Q: The target is bacterial D-alanine--poly(phosphoribitol) ligase subunit 2, and the binder is a nanobody.

Target sequence: MTTIHNQIRQYVDDNFLLGARDLQYGNSDSLLDLHILDSTGVLELILFLEQTWGIQVADTEMLPENLDSVDAIAAYVQRKQAIKTAA

Starting design: QVQLQESGGGLVQPGGSLRLSCAASGFTFINASMSWVRQAPGEGREWVSSIEIRSGTPYYADSVKGRFTIARDNVKNTLYLLMDSLKSDDTAVYYCARVDIGPSLRLSLYWGQGTQVTVSS

This is the structural model for those sequences.
């Protein structure tokens, strides 16, 4: 588990779960299926990623494989940071 | 085709008021959220406010709470942002955005072209 994974989990816990202790989720679990993430939350998440890691989320990249689990989000952020840094 | 078009921006003095509008077309107004996001020159995009379309439940960033009011008109398919007590820090391009979650959890995000708000004495 990376620092990026920890930051994403903290954000999800603080902003979407409202500190709910009883809901357990794994890093590969679908946030949309678990109703942790909804239409309001998607935009807030995207802006959190952009502000935290200085990346830009393109409309064509708004896909469940990029955004629907902690693992997916972390991998997406790492790919976007690698592109930005290599420029 | 989904379209969002903002209007109502302009130049105002500090303490002034504006009402922004976002005309929406090409989709139904239910099972979605709409938002205002702003971007000042040289800055990243900042979330301002959101509203759940079905319930009308509003949400606000701390920086605008008590000064801005989000509202929607489901008959006219229009989103509003009523801005009061404007400060120079509110100067930005304001974008309307919509998020849909469709079948198979397909995510769709739509943006308007933006309307400029300038607060200066």

How does the nanobody sit?

A: Its CDR1 and CDR2 loops meet target Ser39 and Thr40, while CDR3 covers a hydrophobic patch including target Leu32, Val42, Leu43 and Met62. Framework Arg45 forms a salt bridge with target Glu50. Numbering is sequential along each chain, not an antibody scheme. Every structure and outcome here comes from computational prediction, not experiment.

Q: The first round changes binder Ser33 to Ala and Ser35 to Val. Ser33 hydrogen-bonds to the backbone of target Ser39 and Thr40, and Ser35 grazes target Leu43. What happens?

A: The pair ranks higher and becomes the working design. Ala33 still nestles against Ser39 and Thr40, while Val35 rests on Leu43. Giving that leucine a nonpolar partner probably helps, though this round cannot separate the edits.

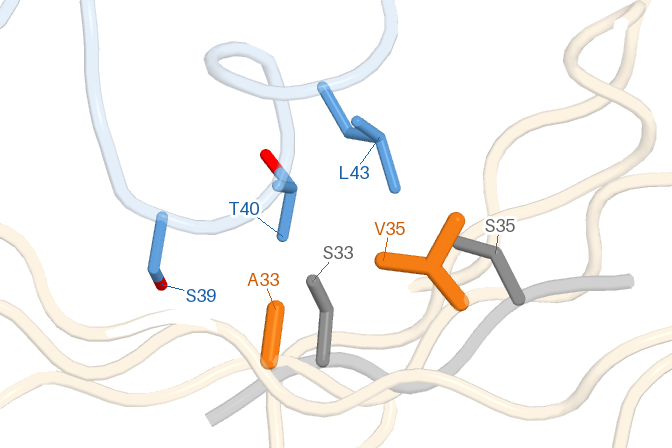
Ser33 to Ala and Ser35 to Val near target Ser39, Thr40 and Leu43, with old side chains gray, new ones orange and target residues blue. Only one of the repeated predictions is pictured each time, with dashes for its possible hydrogen bonds; only those that persist from model to model count as bonds in the text.

Q: Binder Leu105 lies against target Leu32 and Pro64. What about Leu105 to Lys?

A: It is predicted to bind better and is carried forward. Lysine keeps both contacts, hydrogen-bonds to target Ser30 and forms salt bridges with target Asp33 and Asp68. Its carbon chain apparently stands in for leucine while its positive tip reaches the patch's acidic rim.

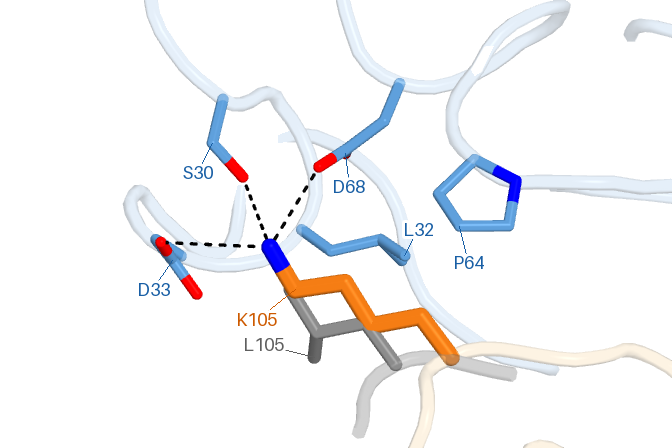
Leu105 to Lys beside target Ser30, Leu32, Asp33, Pro64 and Asp68.

Q: And Leu107 to Met, where leucine touches target Val42 and Met62?

A: The ranking hardly moves, so leucine stays. Methionine adds target Leu67 and a backbone-to-backbone hydrogen bond with Met62, without evident benefit.

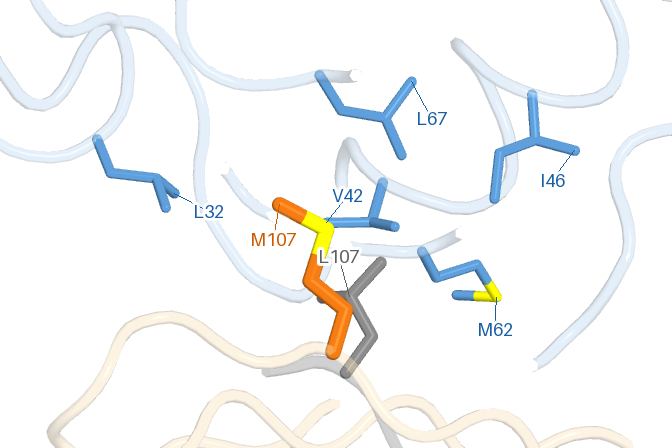
Leu107 to Met among target Val42, Met62 and Leu67.

Q: Suppose the edit is Val35 to Ser, at the contact with target Leu43?

A: That underperforms in silico, and valine remains. Serine scarcely reaches Leu43, and binder Ser50 loses a hydrogen bond to target Thr40. This isolates the value of Val35, likely from burying nonpolar surface.

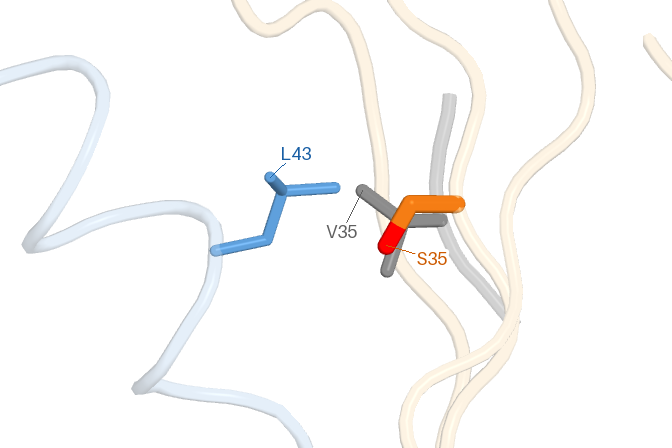
Val35 to Ser next to target Leu43.

Q: Binder Ser50 and Glu52 both touch target Thr40, the serine hydrogen-bonding to its backbone. How do Ser50 to Ala and Glu52 to Gln fare?

A: They rank far lower and are dropped. No reliable binding arrangement emerges, so contacts cannot explain the loss or assign it to either edit.

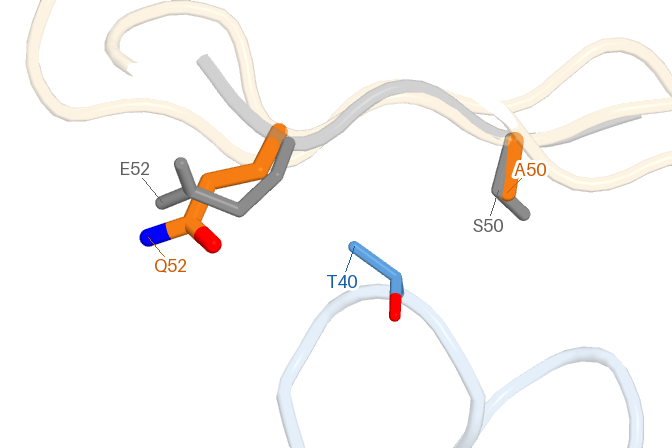
Ser50 to Ala and Glu52 to Gln near target Thr40, laid onto the earlier design's pose.

Q: What of Asn31 to Asp with Leu107 to Phe? The asparagine brushes target Ser39, and the leucine meets target Val42 and Met62.

A: Predicted binding is about the same, and neither is kept. Asp31 has no consistent partner. Phe107 adds target Leu32 and Leu67, but binder Glu52 leaves target Thr40, so gains and losses may cancel.

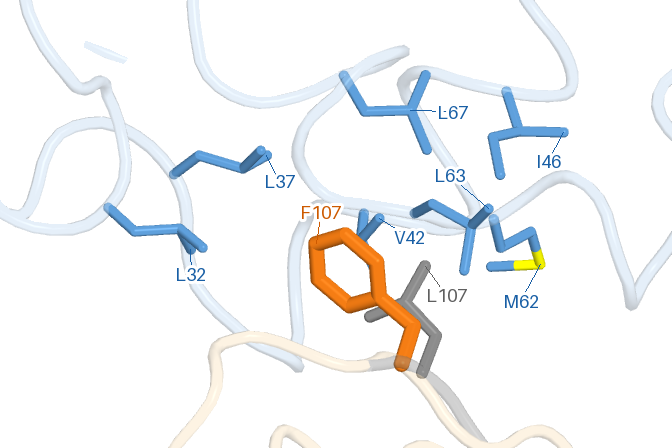
Leu107 to Phe among target Leu32, Val42, Met62 and Leu67.

Q: This round pairs Lys105 to Met with Leu109 to Val. The lysine bridges target Asp33 and Asp68, and the leucine covers target Leu43 and Met62. The result?

A: It ranks about level, leaving the working design unchanged. Met105 touches target Leu32 and Asp33 without salt bridges, Val109 keeps both partners, and binder Trp111 gains a hydrogen bond to target Asp59. That bond may compensate; either way, the charge seems dispensable in this combination.

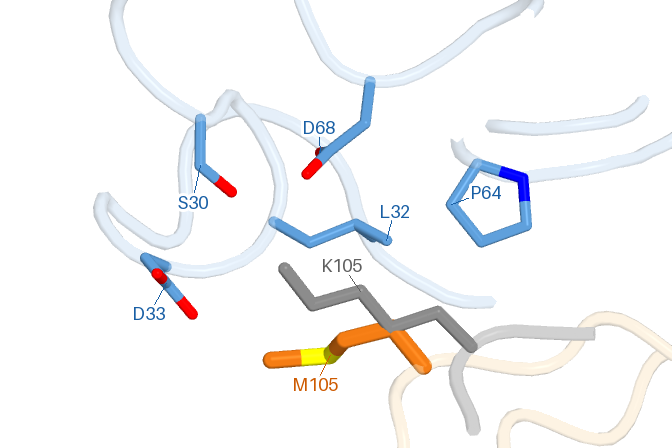
Lys105 to Met beside target Leu32, Asp33 and Asp68.

Q: Binder Phe29 has no regular target contact, while Leu107 sits on target Val42 and Met62. What do Phe29 to Gly and Leu107 to Met do?

A: Together they outperform the working design in silico, and both are adopted. Met107 contacts target Val42, Met62, Leu63 and Leu67, and its backbone hydrogen-bonds to that of Met62. Gly29 stays off the interface, though binder Ala32 gains a backbone hydrogen bond to target Ser39 and binder Ser50 loosens from target Thr40. Since methionine alone makes little difference, glycine may help by letting CDR1 settle differently.

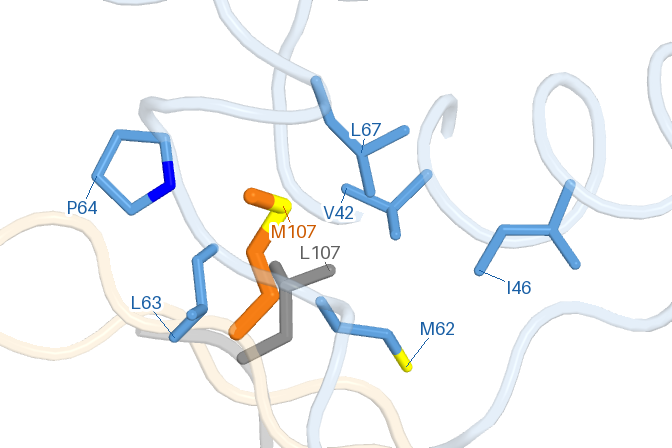
Leu107 to Met among target Val42, Met62, Leu63 and Leu67.

Q: How about Leu109 to Val alone, over target Leu43 and Met62?

A: There is little predicted change, so leucine stays. Valine reaches both residues, suggesting that a shorter hydrophobic side chain suffices.

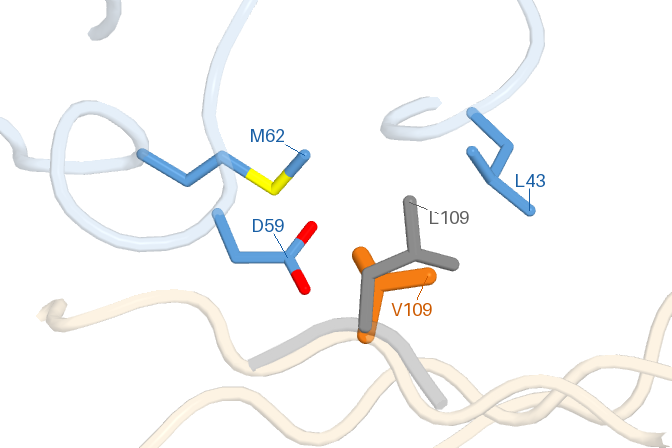
Leu109 to Val near target Leu43, Asp59 and Met62.

Q: Binder Val99 touches target Val42, and Met107 spans target Val42, Met62, Leu63 and Leu67. What follows from Val99 to Asn with Met107 to Leu?

A: The variant is predicted to bind far worse and is set aside. Asn99 keeps Val42 and hydrogen-bonds to the backbone of target Ser39, while Leu107 loses Leu63 and the backbone bond to Met62. Burying a polar amide may be costly, but either edit could contribute.

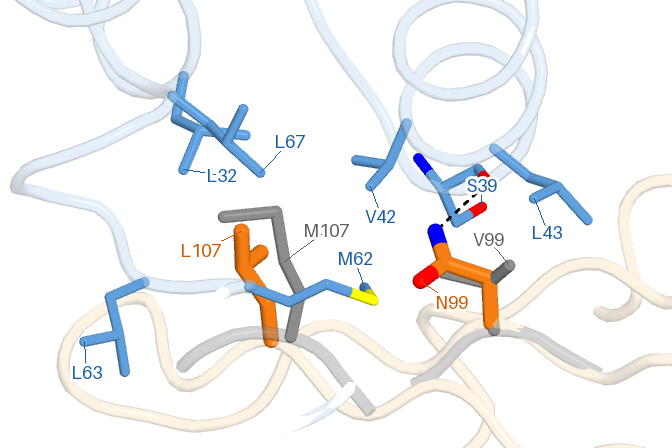
Val99 to Asn and Met107 to Leu near target Ser39, Val42, Met62 and Leu63.

Q: And Ser104 to Asp with Met107 to Phe? The serine skims target Pro64, and the methionine fills the hydrophobic patch.

A: They rank lower and are not kept. Asp104 still only skims Pro64. Phe107 gains target Leu32 but gives up target Leu63 and the Met62 backbone bond. That trade may hurt, as may extra negative charge near an acidic surface.

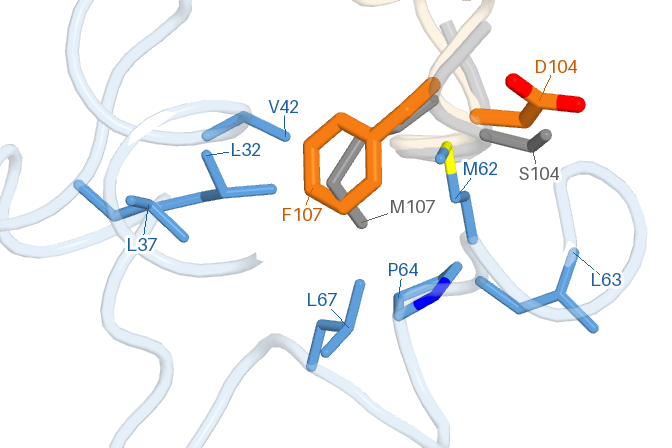
Ser104 to Asp and Met107 to Phe near target Leu32, Met62, Leu63 and Pro64.

Q: Binder Ala32 hydrogen-bonds through its backbone to target Ser39, and Ser50 now just grazes target Thr40. What about Ala32 to His and Ser50 to Thr?

A: The pair underperforms in silico and is discarded. Thr50 settles against Thr40, but His32 loses the Ser39 bond, perhaps because its ring shifts the loop.

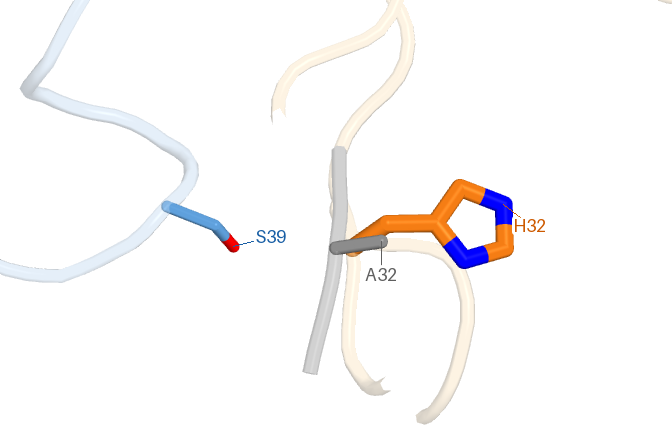
Ala32 to His beside target Ser39.

Q: Take Ala33 to Tyr, where alanine meets target Ser39 and Thr40, with Met107 to Ala in the patch around target Met62. How does that rank?

A: Far lower, so neither is retained. The binder cannot be placed with confidence. Plausibly tyrosine crowds a tight spot while alanine leaves the patch underfilled.

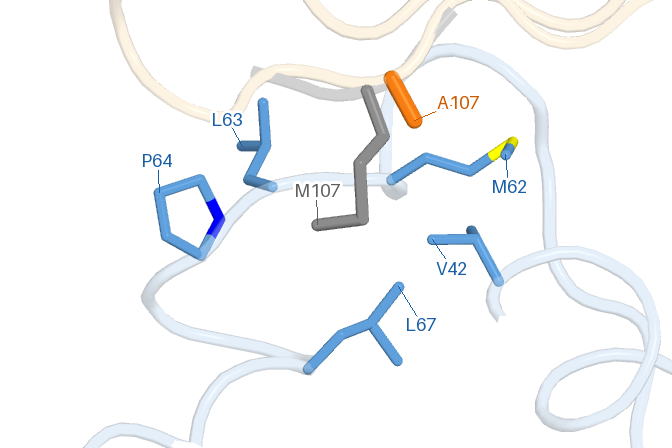
Met107 to Ala among target Val42, Met62, Leu63 and Leu67.

Q: What about Lys105 to Arg with Met107 to Leu? Lysine engages target Ser30, Leu32, Asp33, Pro64 and Asp68, and methionine covers the neighboring patch.

A: Predicted binding is worse, and the working design stands. Arg105 preserves both salt bridges but loses Ser30 and Pro64, while Leu107 retains only target Val42 and Met62. Conserving charge and hydrophobicity seems insufficient without the fit.

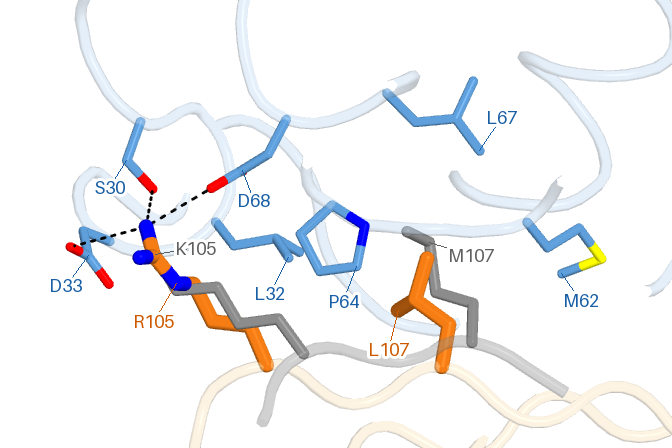
Lys105 to Arg and Met107 to Leu near target Ser30, Asp33, Met62 and Asp68.

Q: And if Met107 to Leu, in that same patch, comes with Ala33 to Ser, against target Ser39 and Thr40?

A: This ranks lower and is dropped. Ser33 hydrogen-bonds to both residues, yet binder Leu107 and Arg106 both lose target Leu63, and the backbone bond to target Met62 disappears. The new hydrogen bonds may merely replace ones to water.

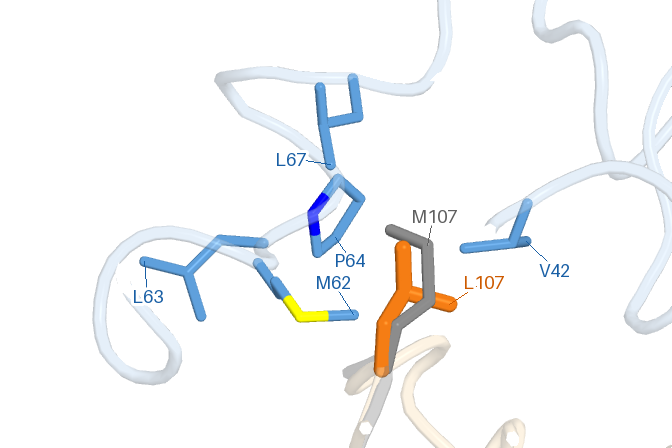
Met107 to Leu among target Val42, Met62, Leu63 and Leu67.

Q: With Ala33 on target Ser39 and Thr40, and Lys105 at the acidic rim, what do Ala33 to Met and Lys105 to His give?

A: They underperform badly in silico and are rejected. The placement is too uncertain to read contacts from. Methionine may be too bulky, and histidine is shorter than lysine and mostly uncharged.

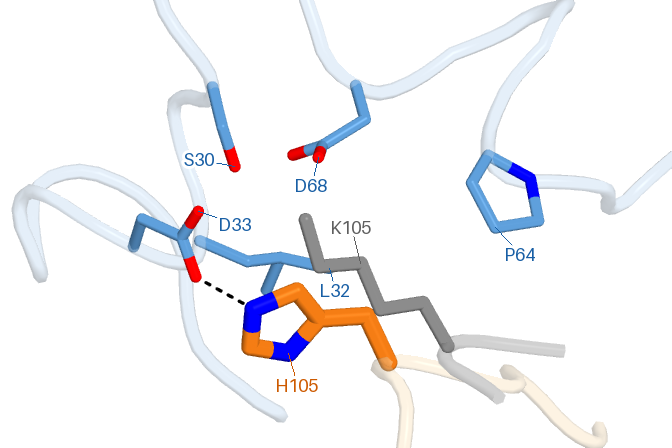
Lys105 to His beside target Ser30, Asp33 and Asp68.

Q: Binder Tyr59 leans on target Thr40. Does Tyr59 to Thr change anything?

A: It ranks much the same, and tyrosine stays. Thr59 loses contact, but binder Trp47 and Ser50 engage Thr40, which may make up for it.

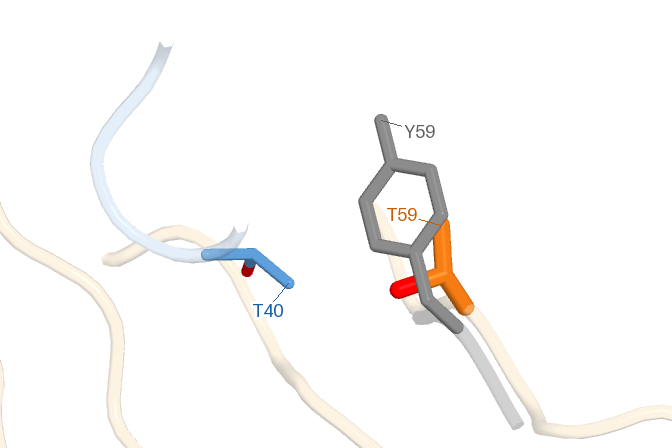
Tyr59 to Thr next to target Thr40.

Q: How do Lys105 to Gln, at the salt bridges to target Asp33 and Asp68, and Met107 to Tyr, in the hydrophobic patch, fare?

A: They are predicted to bind much worse, and neither is adopted. Gln105 hydrogen-bonds to Asp33 but forms no salt bridges. Tyr107 gains target Leu32 while losing target Leu63 and the Met62 backbone bond. Its hydroxyl may suit the patch poorly, though the two effects are entangled.

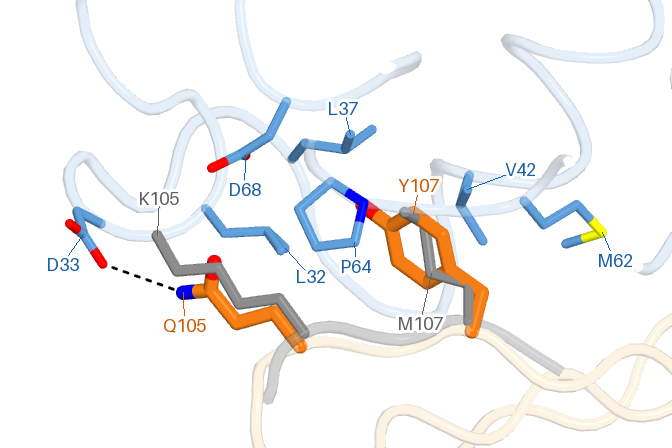
Lys105 to Gln and Met107 to Tyr near target Leu32, Asp33, Met62 and Asp68.

Q: What about Ala33 to Val, against target Ser39 and Thr40, with Lys105 to Arg, facing target Asp33 and Asp68?

A: The variant ranks far lower and is not kept. Those contacts persist, but Arg105 loses target Ser30 and Pro64, and binder Ala32 loses its bond to Ser39. Branched valine may push CDR1 outward, although arginine could share the blame.

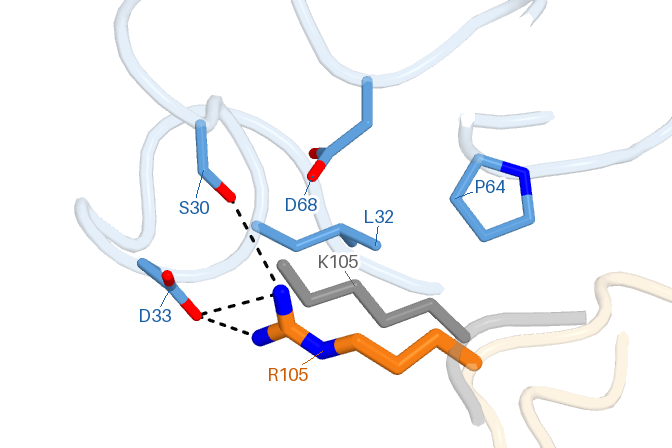
Lys105 to Arg beside target Ser30, Asp33, Pro64 and Asp68.

Q: Which design is best overall?

A: It carries Phe29 to Gly, Ser33 to Ala, Ser35 to Val, Leu105 to Lys and Leu107 to Met. It is predicted to bind far better than the start, with moderate confidence in the modelled interface.

Final design: QVQLQESGGGLVQPGGSLRLSCAASGFTGINAAMVWVRQAPGEGREWVSSIEIRSGTPYYADSVKGRFTIARDNVKNTLYLLMDSLKSDDTAVYYCARVDIGPSKRMSLYWGQGTQVTVSS

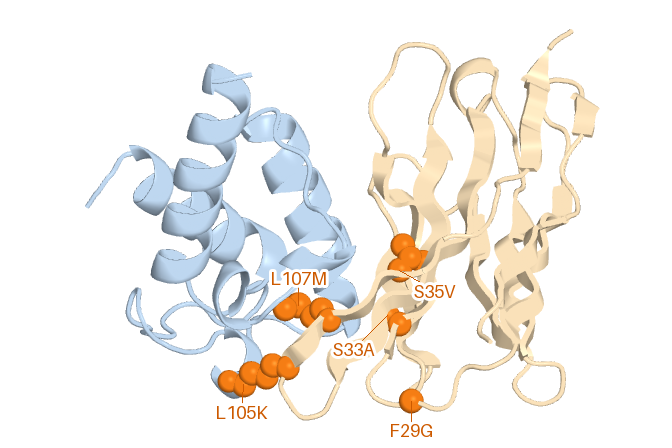
The final complex, with the target pale blue, the binder pale orange and side chains that differ from the start as orange spheres.

Q: What does this target want from a binder?

A: The predictions favor nonpolar cover for target Val42, Leu43, Met62, Leu63 and Leu67, supplied by binder Val35, Val99, Met107 and a leucine or valine at 109. They also favor Lys105 facing target Asp33 and Asp68, and small alanines at binder positions 32 and 33 beside target Ser39. Val35 and Lys105 have support from single edits, whereas Met107 shows a gain only together with Gly29.

They disfavor serine at binder position 35. On the less certain evidence of paired edits, they also advise against bulk at 32 or 33, a polar residue at 99, arginine, histidine or glutamine at 105, replacing Met107 once Gly29 is present, and changing Ser50 and Glu52 together.